The target is UTP--glucose-1-phosphate uridylyltransferase, and the starting design is a 63-residue minibinder.

Target: MKDKVPLTKQLINDYDKTHASTIAVMKVPHKEVSKYGVIAPDGKIADDLYNVKSFVEKPDVDKAPSDLAIIGRYLLTPEIFDVLEYQKPGRGGEVQLTDAIDTMNKTQRVFAQVFKGQRFDVGNKEGYLETSIQYGLKHPETRDALRRYIKELGKTL

Starting design: DDEEDRRLVRVVRLSPDIRSFTLPDGSTRTMRALIKIYRRVERKYGRPKPVIITLRKFENLDQ

Structure prediction before any mutation:
């Protein structure tokens, strides 16, 4: 089900204002930037909305241009299909799409929207579990049940 | 059909290697097939609206 996603609405709103492609990014801990594609920002045009200078795939931590990691949600102008049509198949799909966006950015602006929703690190199962527990402990509908479950589980650990 | 083609090029679920996309029924098609659909839509209706792309490994980000 994909028709009710807050990030997607943010990207659409950005496009209505800028008429340019917008990619989603998330601030990650500085020590983790080497795991991701990262943007080099070129100025802030609104709260949580940056102009993008370039893209750096998995930078060394001491050379990263920012802590803004590219996450896999994009609102792109149709010119992306023109770029993808002639692009050779690559080894890494994420890098290949980022390369196509970087190519498009040479002739049109690309913006980055910072995602402020609940964080979920796909490559970090411990982090996903911890985040899910923290969310459940804050949510009114699940808080009491989860507290009881955790207390009971703790008796047997 | 024309309405399904227009829908498919508006919201695309790509594999991480961008060689295929996933249809609503869970099946996959090649990137070449997606580009053909896009060109058919473009020829018939002009440049389509912006496209939303989700990579499969990030599809749960908005949970």
């Amino acid at each position: 089900m994909k028709d009710k996603v807050p990030l997607t609405k943010q990207l659409i709103n950005d496009y209505d204002k800028t008429h340019a492609s917008t990619i989603a990014v998330m601030k990650v801990p500085h020590k983790e930037v080497s795991k991701y594609g990262v943007i080099a920002p070129d100025g802030k045009i609104a709260d949580d909305l940056y102009n993008v200078k370039s893209f750096v795939e998995k930078p060394d931590v001491d050379k990263a241009p920012s802590d803004l990691a590219i996450i896999g949600r994009y609102l792109l102008t149709p010119e992306i299909f023109d770029v993808l049509e002639y692009q050779k198949p690559g080894r890494g799909g994420e890098v290949q799409l980022t390369d196509a966006i970087d190519t498009m950015n040479k002739t049109q602006r690309v913006f980055a929207q910072v995602f402020k929703g609940q964080r979920f690190d796909v490559g970090n199962k411990e982090g996903y579990l911890e985040t899910s527990i923290q969310y459940g402990l804050k949510h009114p509908e699940t808080r009491d049940a989860l507290r009881r479950y955790i207390k009971e589980l703790g008796k047997t650990l | 059909d024309d309405e399904e083609d227009r829908r498919l090029v508006r919201v695309v679920r790509l594999s991480p290697d961008i060689r295929s996309f996933t249809l609503p029924d869970g099946s996959t098609r090649t990137m070449r097939a997606l580009i053909k659909i896009y060109r058919r839509v473009e020829r018939k209706y002009g440049r389509p609206k912006p496209v939303i792309i989700t990579l499969r490994k990030f599809e749960n980000l908005d949970q």

All structures and binding effects here are computed, not measured in a laboratory.

The binder's third strand pairs with the target through backbone hydrogen bonds to Gly72, Tyr74 and Leu76. Its second helix lies against the target's Phe81 and neighboring acidic residues, while its tail reaches the target's Pro6, Leu7 and Ile71. Each candidate changes the binder and is compared with the parent, the best design so far.

## Candidate 1

Would R39Y likely compromise the binder's hold?

Prediction: Yes, severely. Arg39, on the binder's second helix, forms salt bridges with the target's Asp82 and Glu85. Neutral tyrosine cannot replace that charge pairing, which may explain why the candidate finds no reliable placement. The starting design remains the parent.

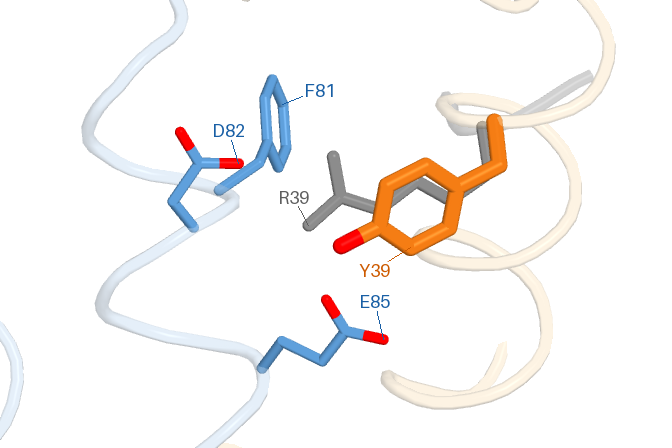
R39Y overlaid on the earlier pose near target Phe81, Asp82 and Glu85, with the old side chain gray, the new one orange and target residues blue. Throughout, dashed lines are the polar contacts of just the one model drawn; only those that persist from model to model count as bonds in the text.

## Candidate 2

Would P24E+N60G be preferred over the parent?

Prediction: Yes, it binds better and becomes the parent. Neither binder loop position had a lasting contact, and Gly60 only grazes the target's Phe115 and Gln118. The pose shifts, bringing binder Leu14, Ile18 and Phe21 against target Leu97, Leu84 and Phe81, respectively, though Arg39 loses the target's Glu85. Added flexibility may allow this greasier fit, but neither change is tested alone.

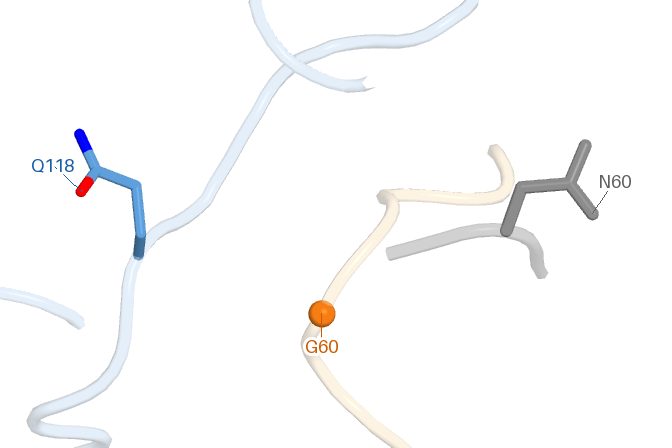
N60G near target Gln118, with the old binder overlaid on the new pose.

## Candidate 3

Is R56K+L61F something I'd regret ordering?

Prediction: Not really; binding is about the same, so the parent stays. In the binder's tail, Lys56 loses arginine's faint touch on target Arg73. Phe61 leaves leucine's site around target Leu7, Ile71 and Phe115 for Phe120 and Thr131, perhaps trading one hydrophobic resting place for another.

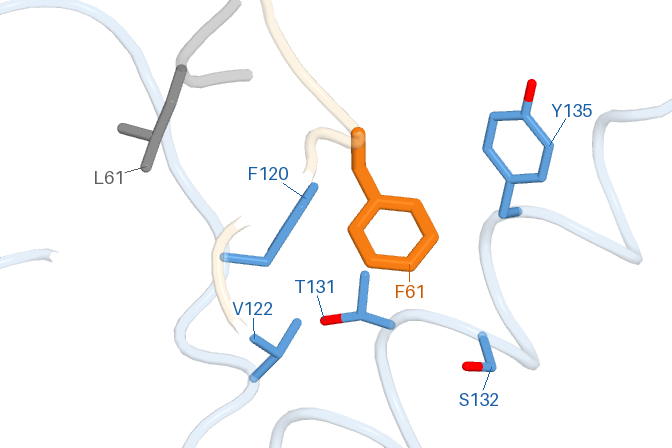
L61F near target Phe120, Thr131 and Tyr135, with the old binder overlaid on the new pose.

## Candidate 4

Would I53L likely weaken the hold?

Prediction: Yes, it probably loosens. On the binder's pairing strand, leucine keeps isoleucine's contacts with target Tyr74 and Leu97 and adds Leu76. Elsewhere, binder Phe21 and Phe58 lose aromatic partners. Local contacts do not explain the decline, though isoleucine's branching near the backbone generally suits strands better.

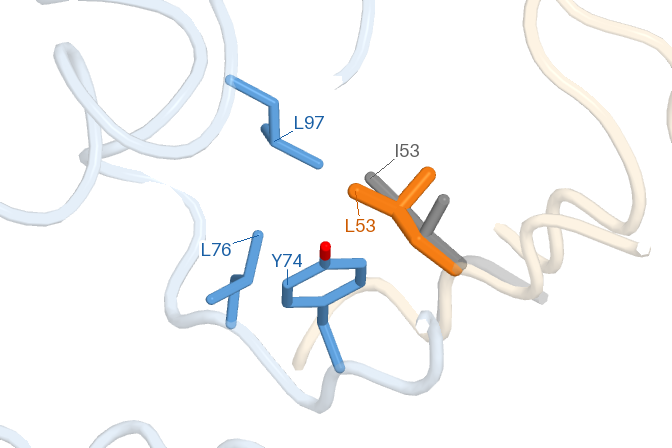
I53L beside target Tyr74, Leu76 and Leu97.

## Candidate 5

Would L55Y+R56M engage the target better than the parent?

Prediction: No, the parent binds better. At the end of the binder's strand, Tyr55 keeps the backbone bonds but exchanges leucine's packing on target Tyr74 and Glu94 for Gly72. Met56 merely brushes target Val122. The ring may fit poorly, although either change could be responsible.

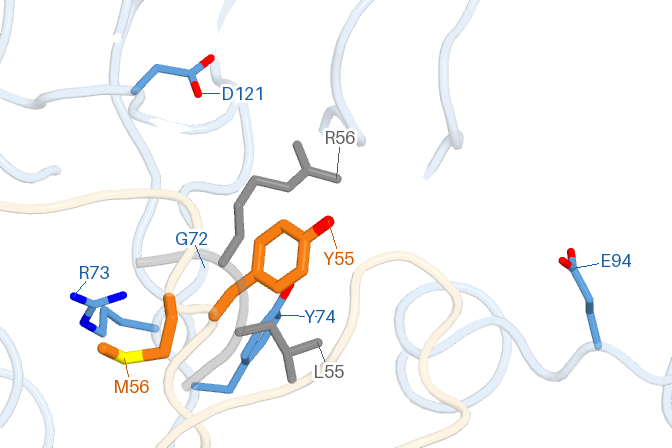
L55Y+R56M near target Gly72, Arg73, Tyr74, Glu94 and Asp121.

## Candidate 6

Would I regret ordering I53V?

Prediction: Probably; binding gets worse. Binder Val53 still pairs with target Tyr74 but no longer reaches Leu97, and hydrophobic contacts elsewhere give way to salt bridges. Since leucine also falls short, this position seems to need both isoleucine's reach and its branching.

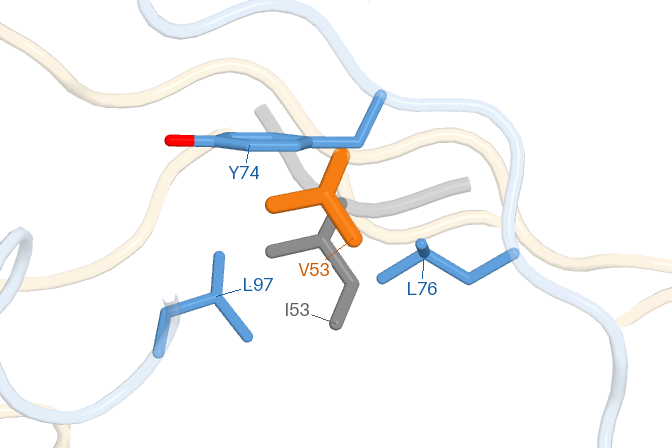
I53V beside target Tyr74, Leu76 and Leu97.

## Candidate 7

Would I35M+L55T likely compromise the hold?

Prediction: Unlikely; it stays about the same, and the parent is kept. Met35 on the binder's helix covers target Phe81 and Glu85 as isoleucine does. Binder Thr55 preserves packing on target Tyr74 and Glu94 and adds hydrogen bonds to Gly72 and Glu94, so a small polar residue appears acceptable here.

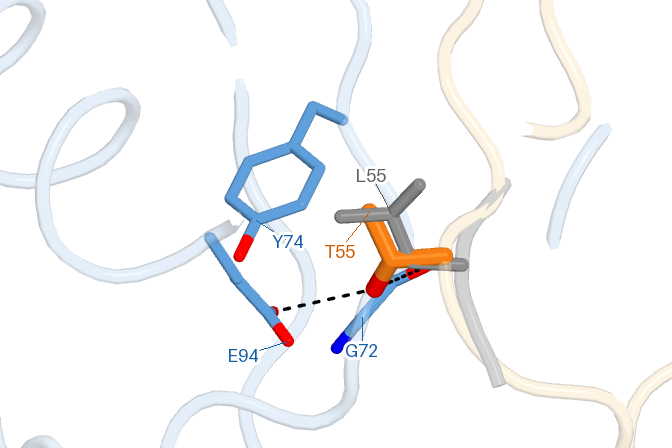
L55T beside target Gly72, Tyr74 and Glu94.

## Candidate 8

Would I35R+I52K be preferred over the parent?

Prediction: No, the parent holds better. Binder Arg35 gains salt bridges to target Asp82 and Glu85 but gives up Phe81. On the binder's strand, Lys52 hydrogen-bonds to target Thr8 and keeps Leu75, but loses Ile12. Charges may be poor substitutes on these greasy patches, though the two effects cannot be separated.

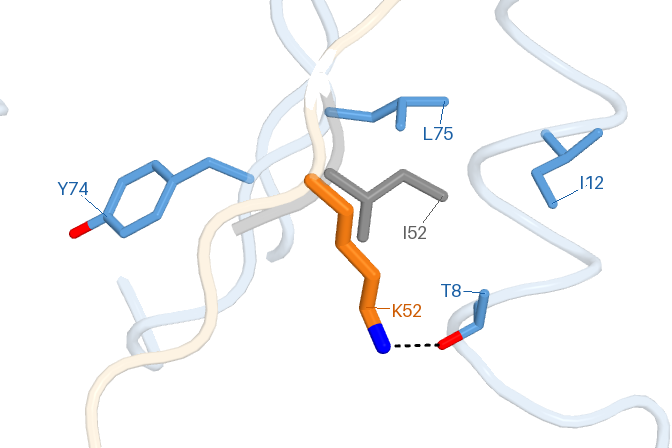
I52K among target Thr8, Ile12, Tyr74 and Leu75.

## Candidate 9

Is K49L+L55I an order I'd regret?

Prediction: Probably; binding weakens. Binder loop position 49 only skims target Pro78 either way. Binder Ile55 keeps its backbone bond to target Gly72 but loses Arg73, Tyr74 and Glu94. Tyrosine also loses the Tyr74 and Glu94 packing while threonine keeps it, suggesting that it matters in this pose, although each comes with a second change.

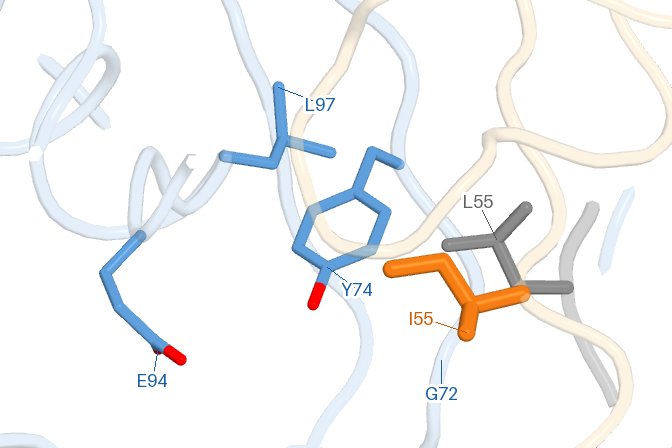
L55I near target Gly72, Tyr74, Glu94 and Leu97.

## Candidate 10

Would I52V likely loosen the binder's grip?

Prediction: Unlikely; the grip is much the same, and the parent stays. The shorter binder side chain loses target Ile12 but still rests on Thr8 and Leu75. Reaching Ile12 thus seems dispensable when the residue remains hydrophobic and suited to a strand.

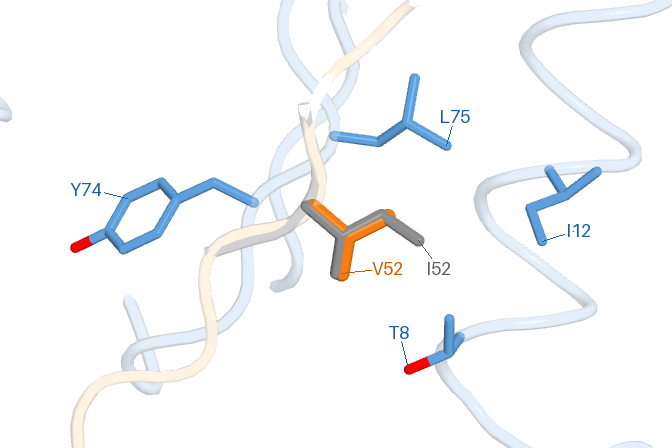
I52V among target Thr8, Ile12, Tyr74 and Leu75.

## Candidate 11

Would F58W be the better choice for engaging the target?

Prediction: No; neither binds noticeably better, so the parent stays. In the binder's tail, tryptophan keeps target Ile71 and Arg119, trades Phe120 and Asp121 for Tyr36, and adds a backbone hydrogen bond to Arg73. The larger ring apparently fits without net benefit.

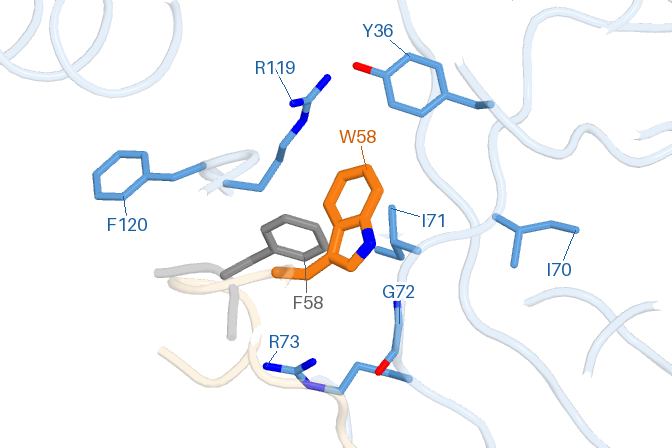
F58W near target Tyr36, Ile71, Arg73, Arg119 and Phe120.

## Candidate 12

Would I regret ordering R47L+E59D?

Prediction: Probably; binding declines. In the binder's loops, Leu47 loses arginine's light touch on target Tyr15 and His19, while the shorter Asp59 leaves target Thr131 and just grazes Arg73. Binder Phe58 and Leu61 also shed contacts, so a disturbed tail may contribute, but neither change is isolated.

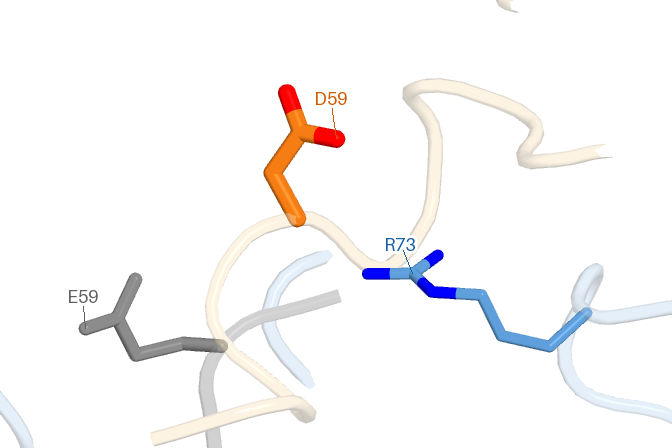
E59D near target Arg73, with the old binder overlaid on the new pose.

## Candidate 13

Would I18Q+F58Y likely compromise the hold?

Prediction: Yes, it likely weakens. On the binder's second strand, Gln18 keeps target Gln96 but loses Leu84 and Leu97, plausibly because an amide suits leucines poorly. Binder Tyr58 retains only target Arg119 from phenylalanine's site. Either loss could matter.

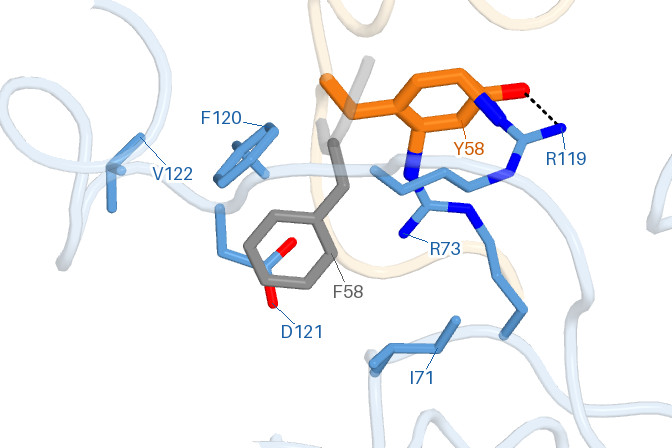
F58Y near target Ile71, Arg119, Phe120 and Asp121.

## Candidate 14

Would L61K be preferred over the parent?

Prediction: No; they bind about equally, and the parent is kept. Binder Lys61 abandons leucine's site around target Leu7, Ile71 and Phe115 and only brushes Pro6. A new salt bridge from binder Arg56 to target Glu94 may compensate, or this tail position may simply contribute little.

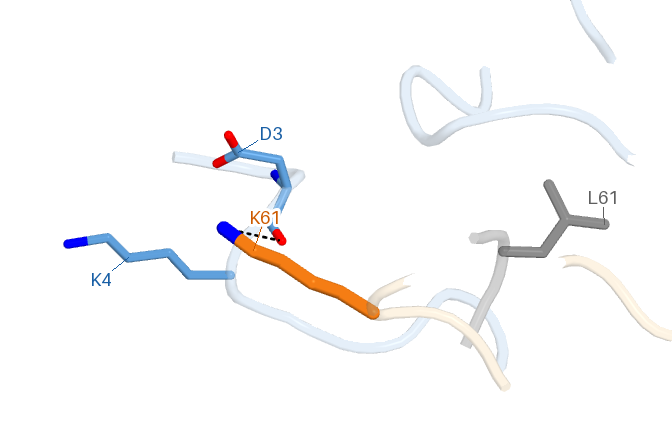
L61K near target Asp3 and Lys4, with the old binder overlaid on the new pose.

## Candidate 15

Is P50A something I'd regret ordering?

Prediction: No, it improves binding greatly and becomes the parent. At the start of the binder's pairing strand, alanine touches target Tyr15 and Leu75 just as proline does, but the pose shifts. Binder Ile18 moves onto target Ile12, Ile35 gains target Leu84, and Arg39 recovers its bridge to target Glu85. Removing proline's rigid ring may let the strand settle more comfortably.

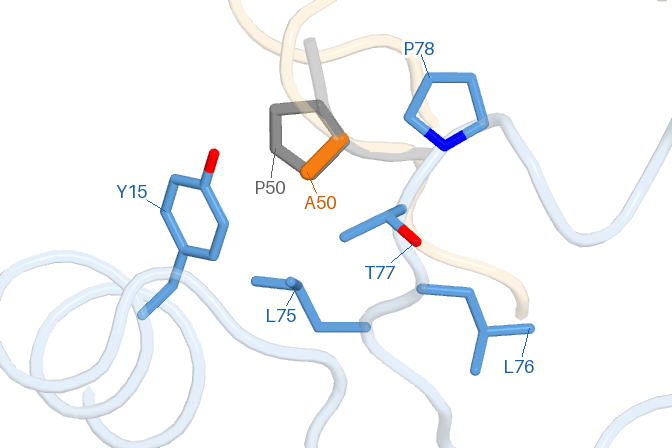
P50A beside target Tyr15, Leu75, Leu76 and Pro78.

## Candidate 16

Would I37V likely weaken the hold?

Prediction: Unlikely; it hardly moves, and the parent stays. Neither side chain at this binder helix position makes lasting target contact. A hydrogen bond appears between binder Thr28 and target Glu94 without evident benefit.

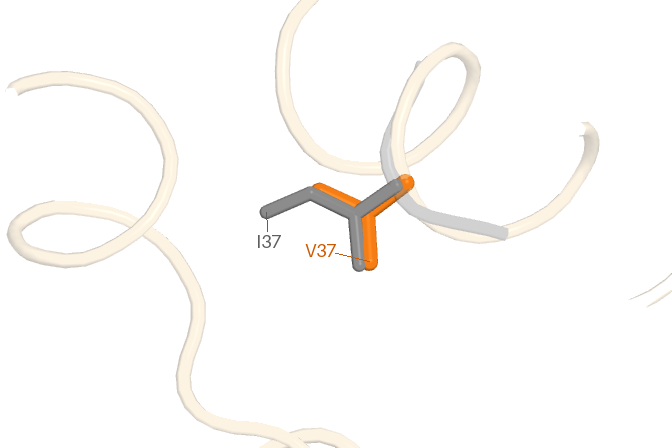
I37V, with no target residue close enough to draw.

## Candidate 17

Would F58Y alone be preferred over the current parent?

Prediction: No; neither has the edge, so the parent stays. Both binder rings lie on target Ile71 and Gly72, with the same backbone bond to Arg73. This hints that I18Q drives the decline in candidate 13, although that parent sits differently.

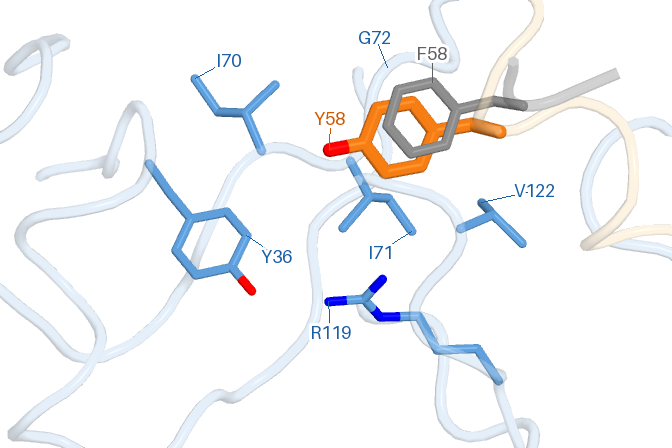
F58Y near target Tyr36, Ile71, Gly72 and Arg119.

## Candidate 18

Would I regret ordering I37V+F58Y?

Prediction: Not really; binding is essentially unchanged, and the parent is kept. Binder Val37 stays off the target and Tyr58 keeps phenylalanine's contacts. Binder Thr28 gains target Glu94 while Lys49 loses target Tyr15, so combining the changes seems to add nothing.

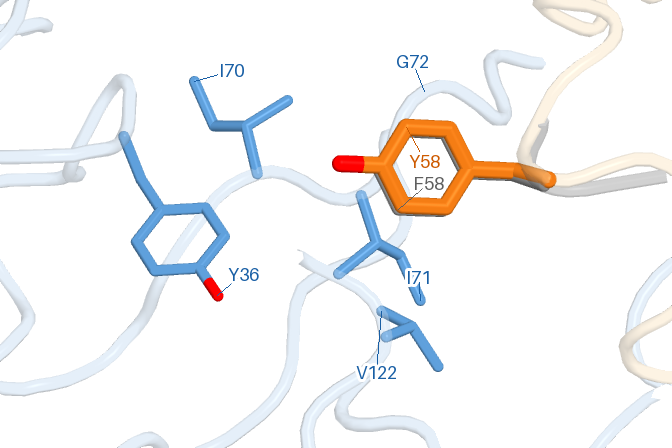
F58Y near target Tyr36, Ile71 and Gly72, with the old binder overlaid on the new pose.

## What the predictions favor

The best design is candidate 15, carrying P24E+N60G+P50A. It is predicted to bind far better than the start, with a confidently modelled interface.

Final design: DDEEDRRLVRVVRLSPDIRSFTLEDGSTRTMRALIKIYRRVERKYGRPKAVIITLRKFEGLDQ

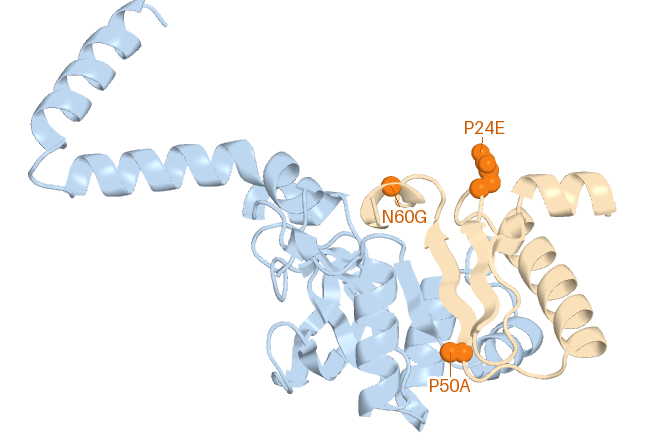
The final complex, with the target pale blue, the binder pale orange and side chains that differ from the start as orange spheres.

The predictions favor a binder strand paired with the target's Gly72, Tyr74 and Leu76. Along it, they prefer alanine to proline at 50, accept isoleucine or valine at 52, and single out isoleucine at 53, against target Tyr74 and Leu97. Leucine at 55 serves well, and threonine appears tolerable.

On the binder's helix, they favor Arg39 facing target Asp82 and Glu85, with Leu34, Ile35 and Tyr38 covering the patch around target Phe81 and Leu84. The binder's tail is more forgiving: any of the aromatic rings tried at 58 can serve, and 61 accepts quite different side chains. Glu24 and Gly60 are best kept together.

Changes to avoid are tyrosine at binder position 39 and leucine or valine at 53. With less certainty, because they come in pairs, the predictions also discourage charges at 35 and 52, glutamine at 18, tyrosine or isoleucine at 55, and R47L+E59D.